# A minibinder against a NIPSNAP domain-containing protein

The binder covered a largely hydrophobic stretch of helices and the adjoining strands on its target, a NIPSNAP domain-containing protein from the Nitrospinae/Tectomicrobia group. All structures and binding outcomes here are predictions, with no measured affinities behind them.

Target: MLYSLRTHHVAPGKMDDFHKLRREALPFFEKHGIRVVGYWKTEIGPSPCVVSLTAFQDWAHYEKAQGSLVADPEFKKLMGRFQGLSLRTETVILRPTDYSPLQ

Starting binder: LRRQLRRLRRQKRSVRQALRYLRFLERFLDDDNDNDDDFQIWVMFFGDYDGPAMRNRRNRRRQRRRLRRRARAQRRAAEPIYRRLERQIRRLEA

Co-folded model of the target and the binder:
Amino acid sequence: MLYSLRTHHVAPGKMDDFHKLRREALPFFEKHGIRVVGYWKTEIGPSPCVVSLTAFQDWAHYEKAQGSLVADPEFKKLMGRFQGLSLRTETVILRPTDYSPLQ
Amino acid sequence: LRRQLRRLRRQKRSVRQALRYLRFLERFLDDDNDNDDDFQIWVMFFGDYDGPAMRNRRNRRRQRRRLRRRARAQRRAAEPIYRRLERQIRRLEA
Repeated sequence: MLYSLRTHHVAPGKMDDFHKLRREALPFFEKHGIRVVGYWKTEIGPSPCVVSLTAFQDWAHYEKAQGSLVADPEFKKLMGRFQGLSLRTETVILRPTDYSPLQ
Repeated sequence: LRRQLRRLRRQKRSVRQALRYLRFLERFLDDDNDNDDDFQIWVMFFGDYDGPAMRNRRNRRRQRRRLRRRARAQRRAAEPIYRRLERQIRRLEA
């Protein structure tokens, strides 16, 4: 499995809006084969953060899923509502070690 | 020997697919493309997103050039890994 770990640094006062739009995006992730492992909020930190983990079978699936989502005209309609909710998002692409319970 | 070859072949396939993705990404991020709407979605959900840089088209163009340079550097770093795996596999198959 290939994993995408993303850390979202949510803009001040925007956490409720961020959660609302992320909930609305979930059916699109399902539609386009993007498996959501979890969304977590950070418990400690000066700025509110949300961490997301998504899973893909391999690089080929990752490429296909992102092309499919980007091209979806209904998902593009949500685009403007995502503006200004996050200050920054960092992405790390991961593979499990052989001792990870999640493989 | 069989277990080692299977492991190396899996690694080689993974690196080949990563290189394919990075080559696609370099083309996708090219400034000459008329795909700013697609870029905005991609960076928000798959890329390293910088909110202030999304403010206008000029700033988005700078962000995408930076991301393209990074993708190119990642590809250039991965190409010798692929070639090393090819050589290792050929040696063990002999």

The binder's first helix lay against target W59 through Q66. Its second helix set I41, M44, F45 and F46 against nonpolar target side chains, and the following loop hydrogen-bonded to a target strand. Each mutant carried swaps in the binder and was compared with the working design, the best so far.

## Q17Y/G47L

This pair was predicted to be strongly damaging. In the first helix, tyrosine lay against target W59 as glutamine had, and loop position 47 kept its backbone bonds to target R6 and T91. Binder W42 traded its hydrogen bond to target Q66 for packing, but neither swap could be singled out.

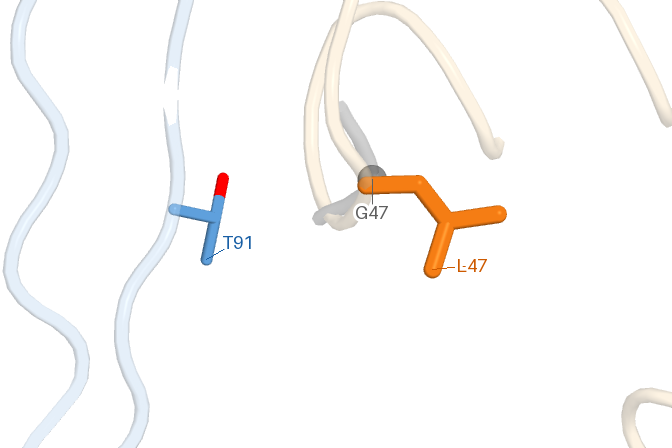
Binder swap G47L beside target T91, with the old side chain gray, the new orange and target residues blue. These views use one predicted model apiece and draw its polar contacts as dashes; the text follows the consensus of the predictions, so the two can differ.

## Q40M/G47P

The prediction for this mutant was severely deleterious, and it could not be placed reliably on the target. Q40, in the second helix, had only grazed target M79 and Q83. Proline lacks an amide hydrogen and constrains the backbone, so it may have disrupted the bonds at position 47.

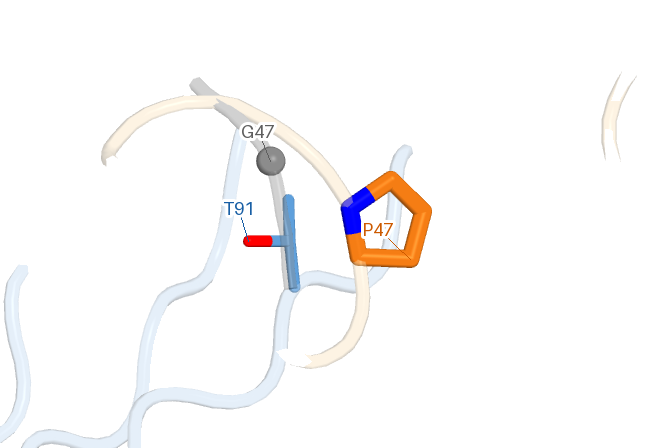
G47P near target T91, laid onto the earlier design's pose.

## F24I/W42F

These swaps were predicted to be very damaging. First-helix F24 had barely reached target E63, whereas isoleucine met W59, Y62 and E63. Phenylalanine at 42, lacking the indole NH, lost the hydrogen bond to target Q66. Binder S14 also lost its bond to target R95, leaving several possible causes.

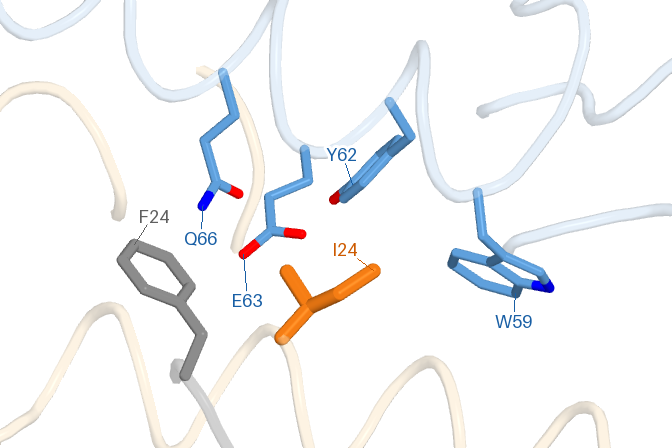
F24I with target W59, Y62, E63 and Q66.

## F46R/Y49H

A strongly deleterious effect was predicted, with no dependable binding mode. Binder F46 had nestled against target I34, Q66 and L69, and loop residue Y49 against S86, R88 and T89. Burying a charge at 46 was plausibly costly, though the smaller ring at 49 may have contributed.

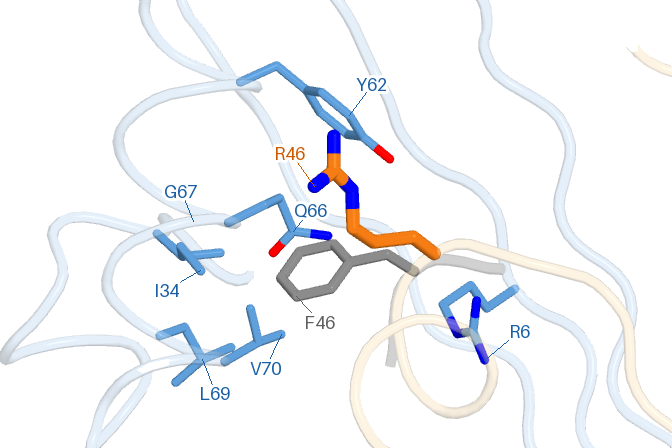
F46R among target R6, I34, Y62, Q66, G67, L69 and V70.

## A18R/M54E

This mutant was predicted to be neutral. Arginine touched target W59 as alanine had, and position 54, in the third helix, still only brushed target Q83. Neither new charge found a partner.

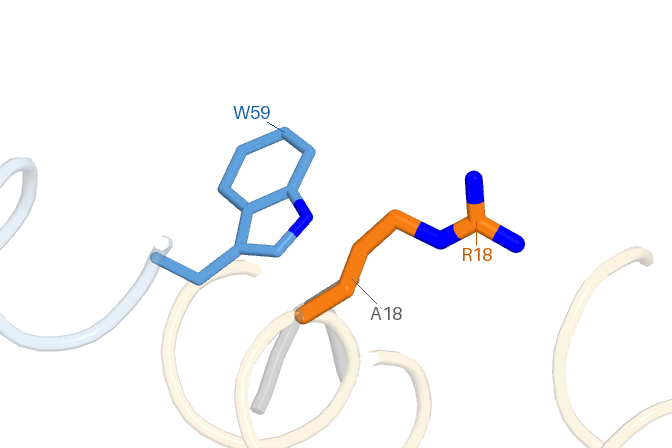
A18R beside target W59.

## Y21H/I41V

Together, these swaps were predicted to be damaging. First-helix Y21 had spanned target W59, Y62, E63 and Q66, hydrogen-bonding to the last. The shorter histidine bonded to E63 instead and packed only against W59 and Y62. Valine kept all of isoleucine's partners, making position 21 the likelier cause.

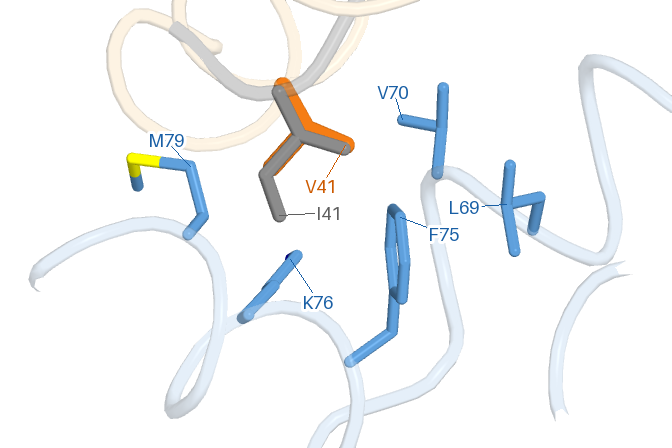
I41V with target L69, V70, F75, K76 and M79.

## Q40M/F45V

The pair was predicted to be tolerated. Methionine remained peripheral. Valine gave up phenylalanine's contacts with target R22 and F82 but kept F29, F75 and the backbone bond to R6, suggesting that position 45 did not need a ring.

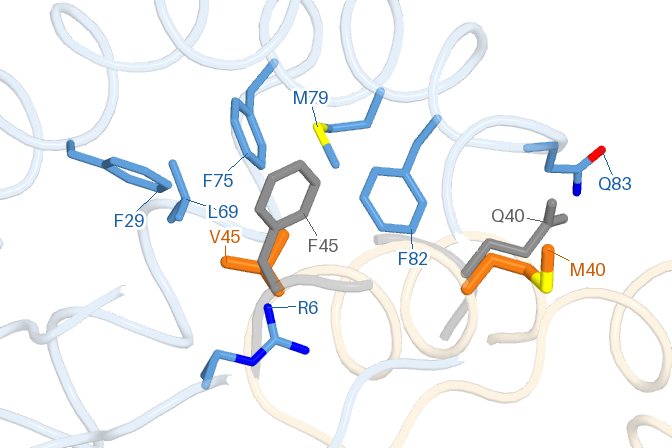
F45V and Q40M with target R6, F29, L69, F75, M79, F82 and Q83.

## Q17L/A18L

These leucines were predicted to be advantageous, and the mutant became the working design. Both original residues had touched target W59. L18 stayed there, probably offering the indole more nonpolar surface than alanine, while L17 met target D58 and A60. Binder R13 gained a salt bridge to D58.

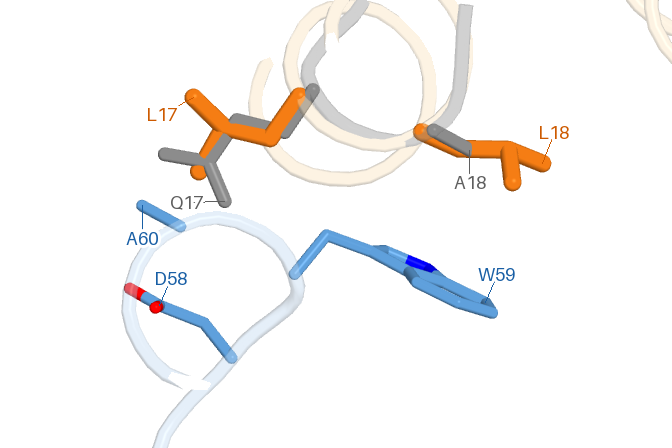
Q17L and A18L against target D58, W59 and A60.

## I41Q/Y49K

This combination was predicted to be highly deleterious and yielded no trustworthy placement. It put a polar amide where isoleucine had met target V70, F75, K76 and M79, and removed the ring lying along the target strand. Y49 had now been replaced in two such mutants, though never alone.

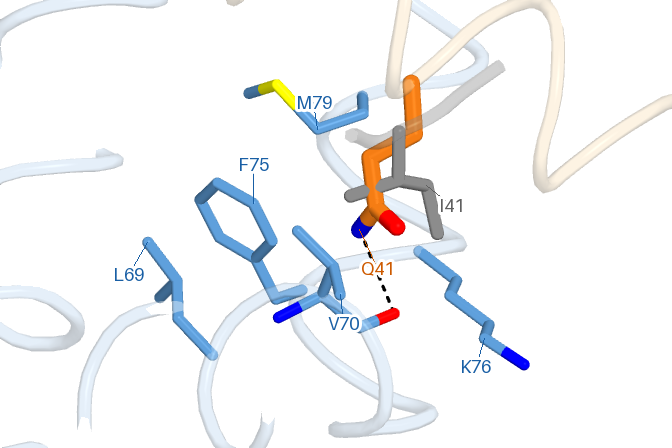
I41Q with target L69, V70, F75, K76 and M79.

## S14D/I41L

The predicted effect was neutral. In the first helix, aspartate turned serine's hydrogen bond with target R95 into a salt bridge, perhaps gaining little once the cost of shedding water was paid. Leucine preserved isoleucine's contacts.

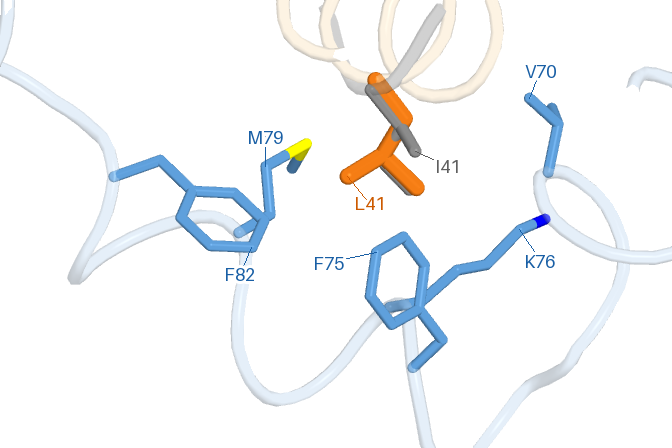
I41L with target V70, F75, K76, M79 and F82.

## F24W/F45T

This mutant was predicted to be beneficial and took over as the working design. Tryptophan extended position 24 from target E63 to Q66. Threonine shed contacts with target R22 and M79 but retained F29, F75 and the backbone bond to R6. Binder W42 and F46 both reached target V70, and F46 gained a backbone bond to T91. A broader ring and a smaller residue at 45 may have improved the seating, but their shares were unresolved.

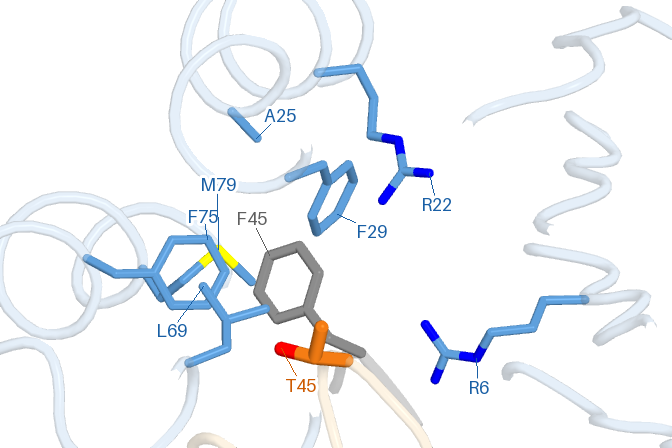
F45T among target R6, R22, A25, F29, L69, F75 and M79.

## I41A/G47T

Both swaps together were predicted to be tolerated. Alanine kept only target V70 of isoleucine's partners, so bulk at 41 seemed dispensable. Threonine maintained the backbone bonds to target R6 and T91, showing that glycine was not obligatory in the model.

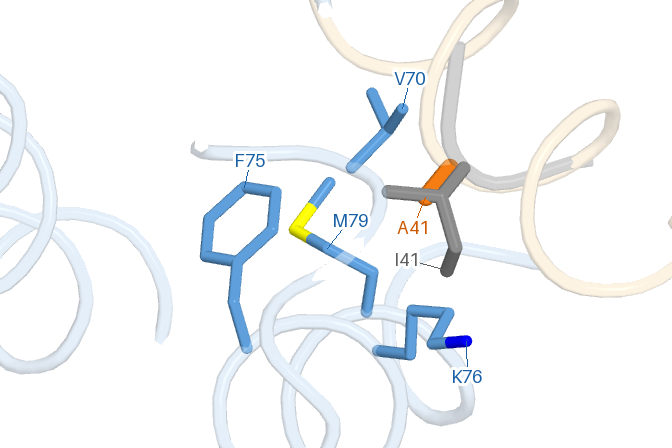
I41A with target V70, F75, K76 and M79.

## L17Q/I41A

This mutant was predicted to be neutral. The restored glutamine touched target D58, W59 and A60, while alanine held V70 and F75 but lost K76 and M79. This hinted that the earlier leucine pair owed more to L18.

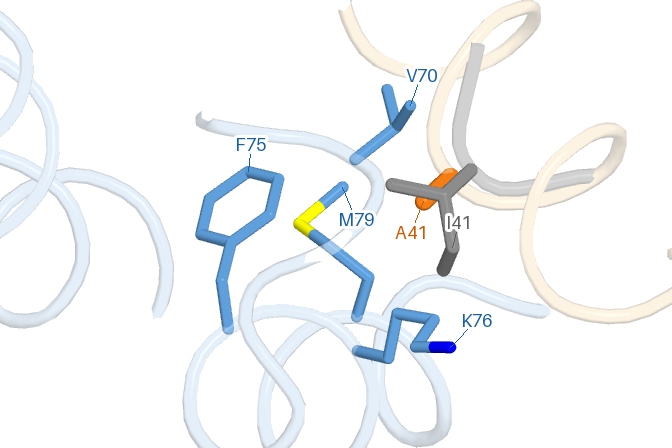
I41A facing target V70, F75, K76 and M79.

## G47T/E86D

No appreciable change was predicted. Threonine again conserved the loop's bonds, while binder F46 moved its backbone bond from target T91 to Y62. Position 86, in the binder's fourth helix, had no lasting target contact with either acid.

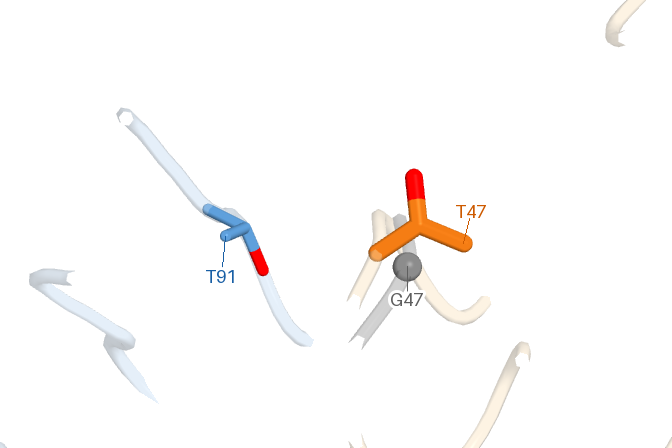
G47T beside target T91.

## D38A/M54Y

These swaps were predicted to be deleterious. Second-helix D38 had touched target V70 and formed a salt bridge with K76; alanine only skimmed V70. Binder D37 took up the bridge, but I41, F46 and Y49 each lost some packing. Position 54 stayed clear of the target, so losing D38 was the more probable cause.

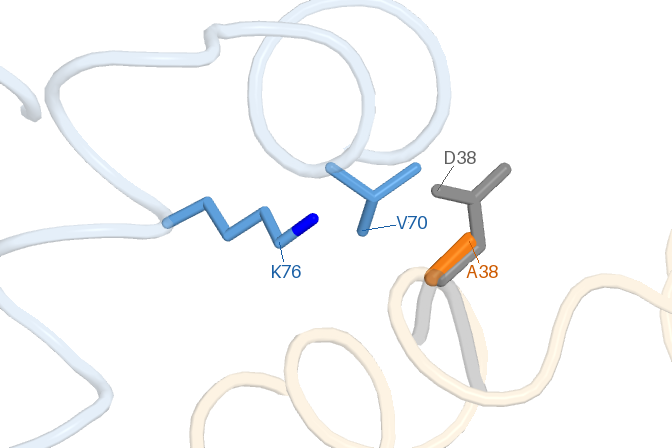
D38A near target V70 and K76.

## I41F/W42L

A large damaging effect was predicted. Phenylalanine retained target K76 and M79 but lost V70 and F75, perhaps being too bulky to settle there. Leucine still touched target Q66 but lost tryptophan's hydrogen bond to it and the contact with V70. Either swap could have been responsible.

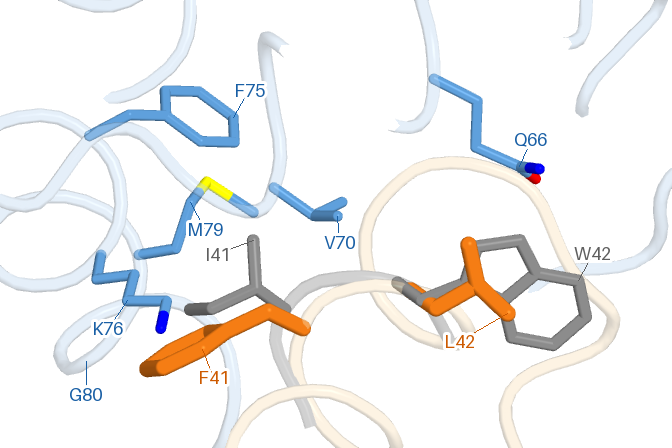
I41F and W42L with target Q66, V70, F75, K76, M79 and G80.

## What the target favors

The best design carried Q17L/A18L/F24W/F45T and was predicted to bind far better than the start, with a confidently modelled interface.

Final binder: LRRQLRRLRRQKRSVRLLLRYLRWLERFLDDDNDNDDDFQIWVMTFGDYDGPAMRNRRNRRRQRRRLRRRARAQRRAAEPIYRRLERQIRRLEA

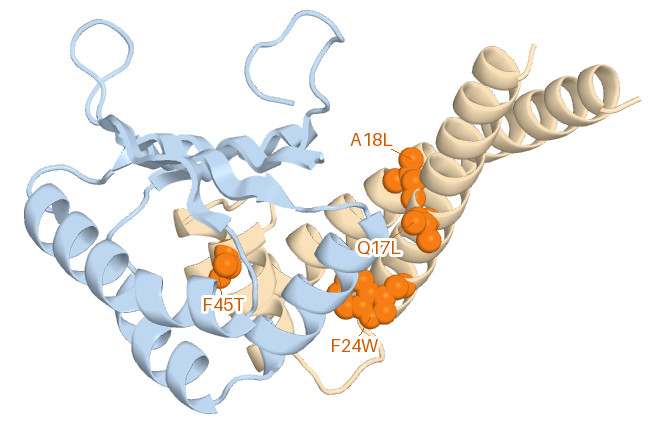
The final complex, target pale blue and binder pale orange, with side chains changed from the start as orange spheres.

Because swaps came in pairs, individual preferences remain inferences. On the binder's first helix, the predictions favor leucine at 18 against target W59, tyrosine at 21, and tryptophan at 24 over target E63 and Q66. On the second, they favor D38 paired with target K76, W42 bonded to target Q66, and F46 against target I34 and L69. Position 41 suits a small or medium aliphatic side chain, and threonine suffices at 45. The backbone from 43 to 51 should keep its bonds to target R6 and the L87 to T91 strand, with glycine or threonine at 47 and tyrosine at 49.

The predictions counsel against charge at 46, glutamine or phenylalanine at 41, proline and possibly leucine at 47, and replacing binder Y21, W42 or Y49.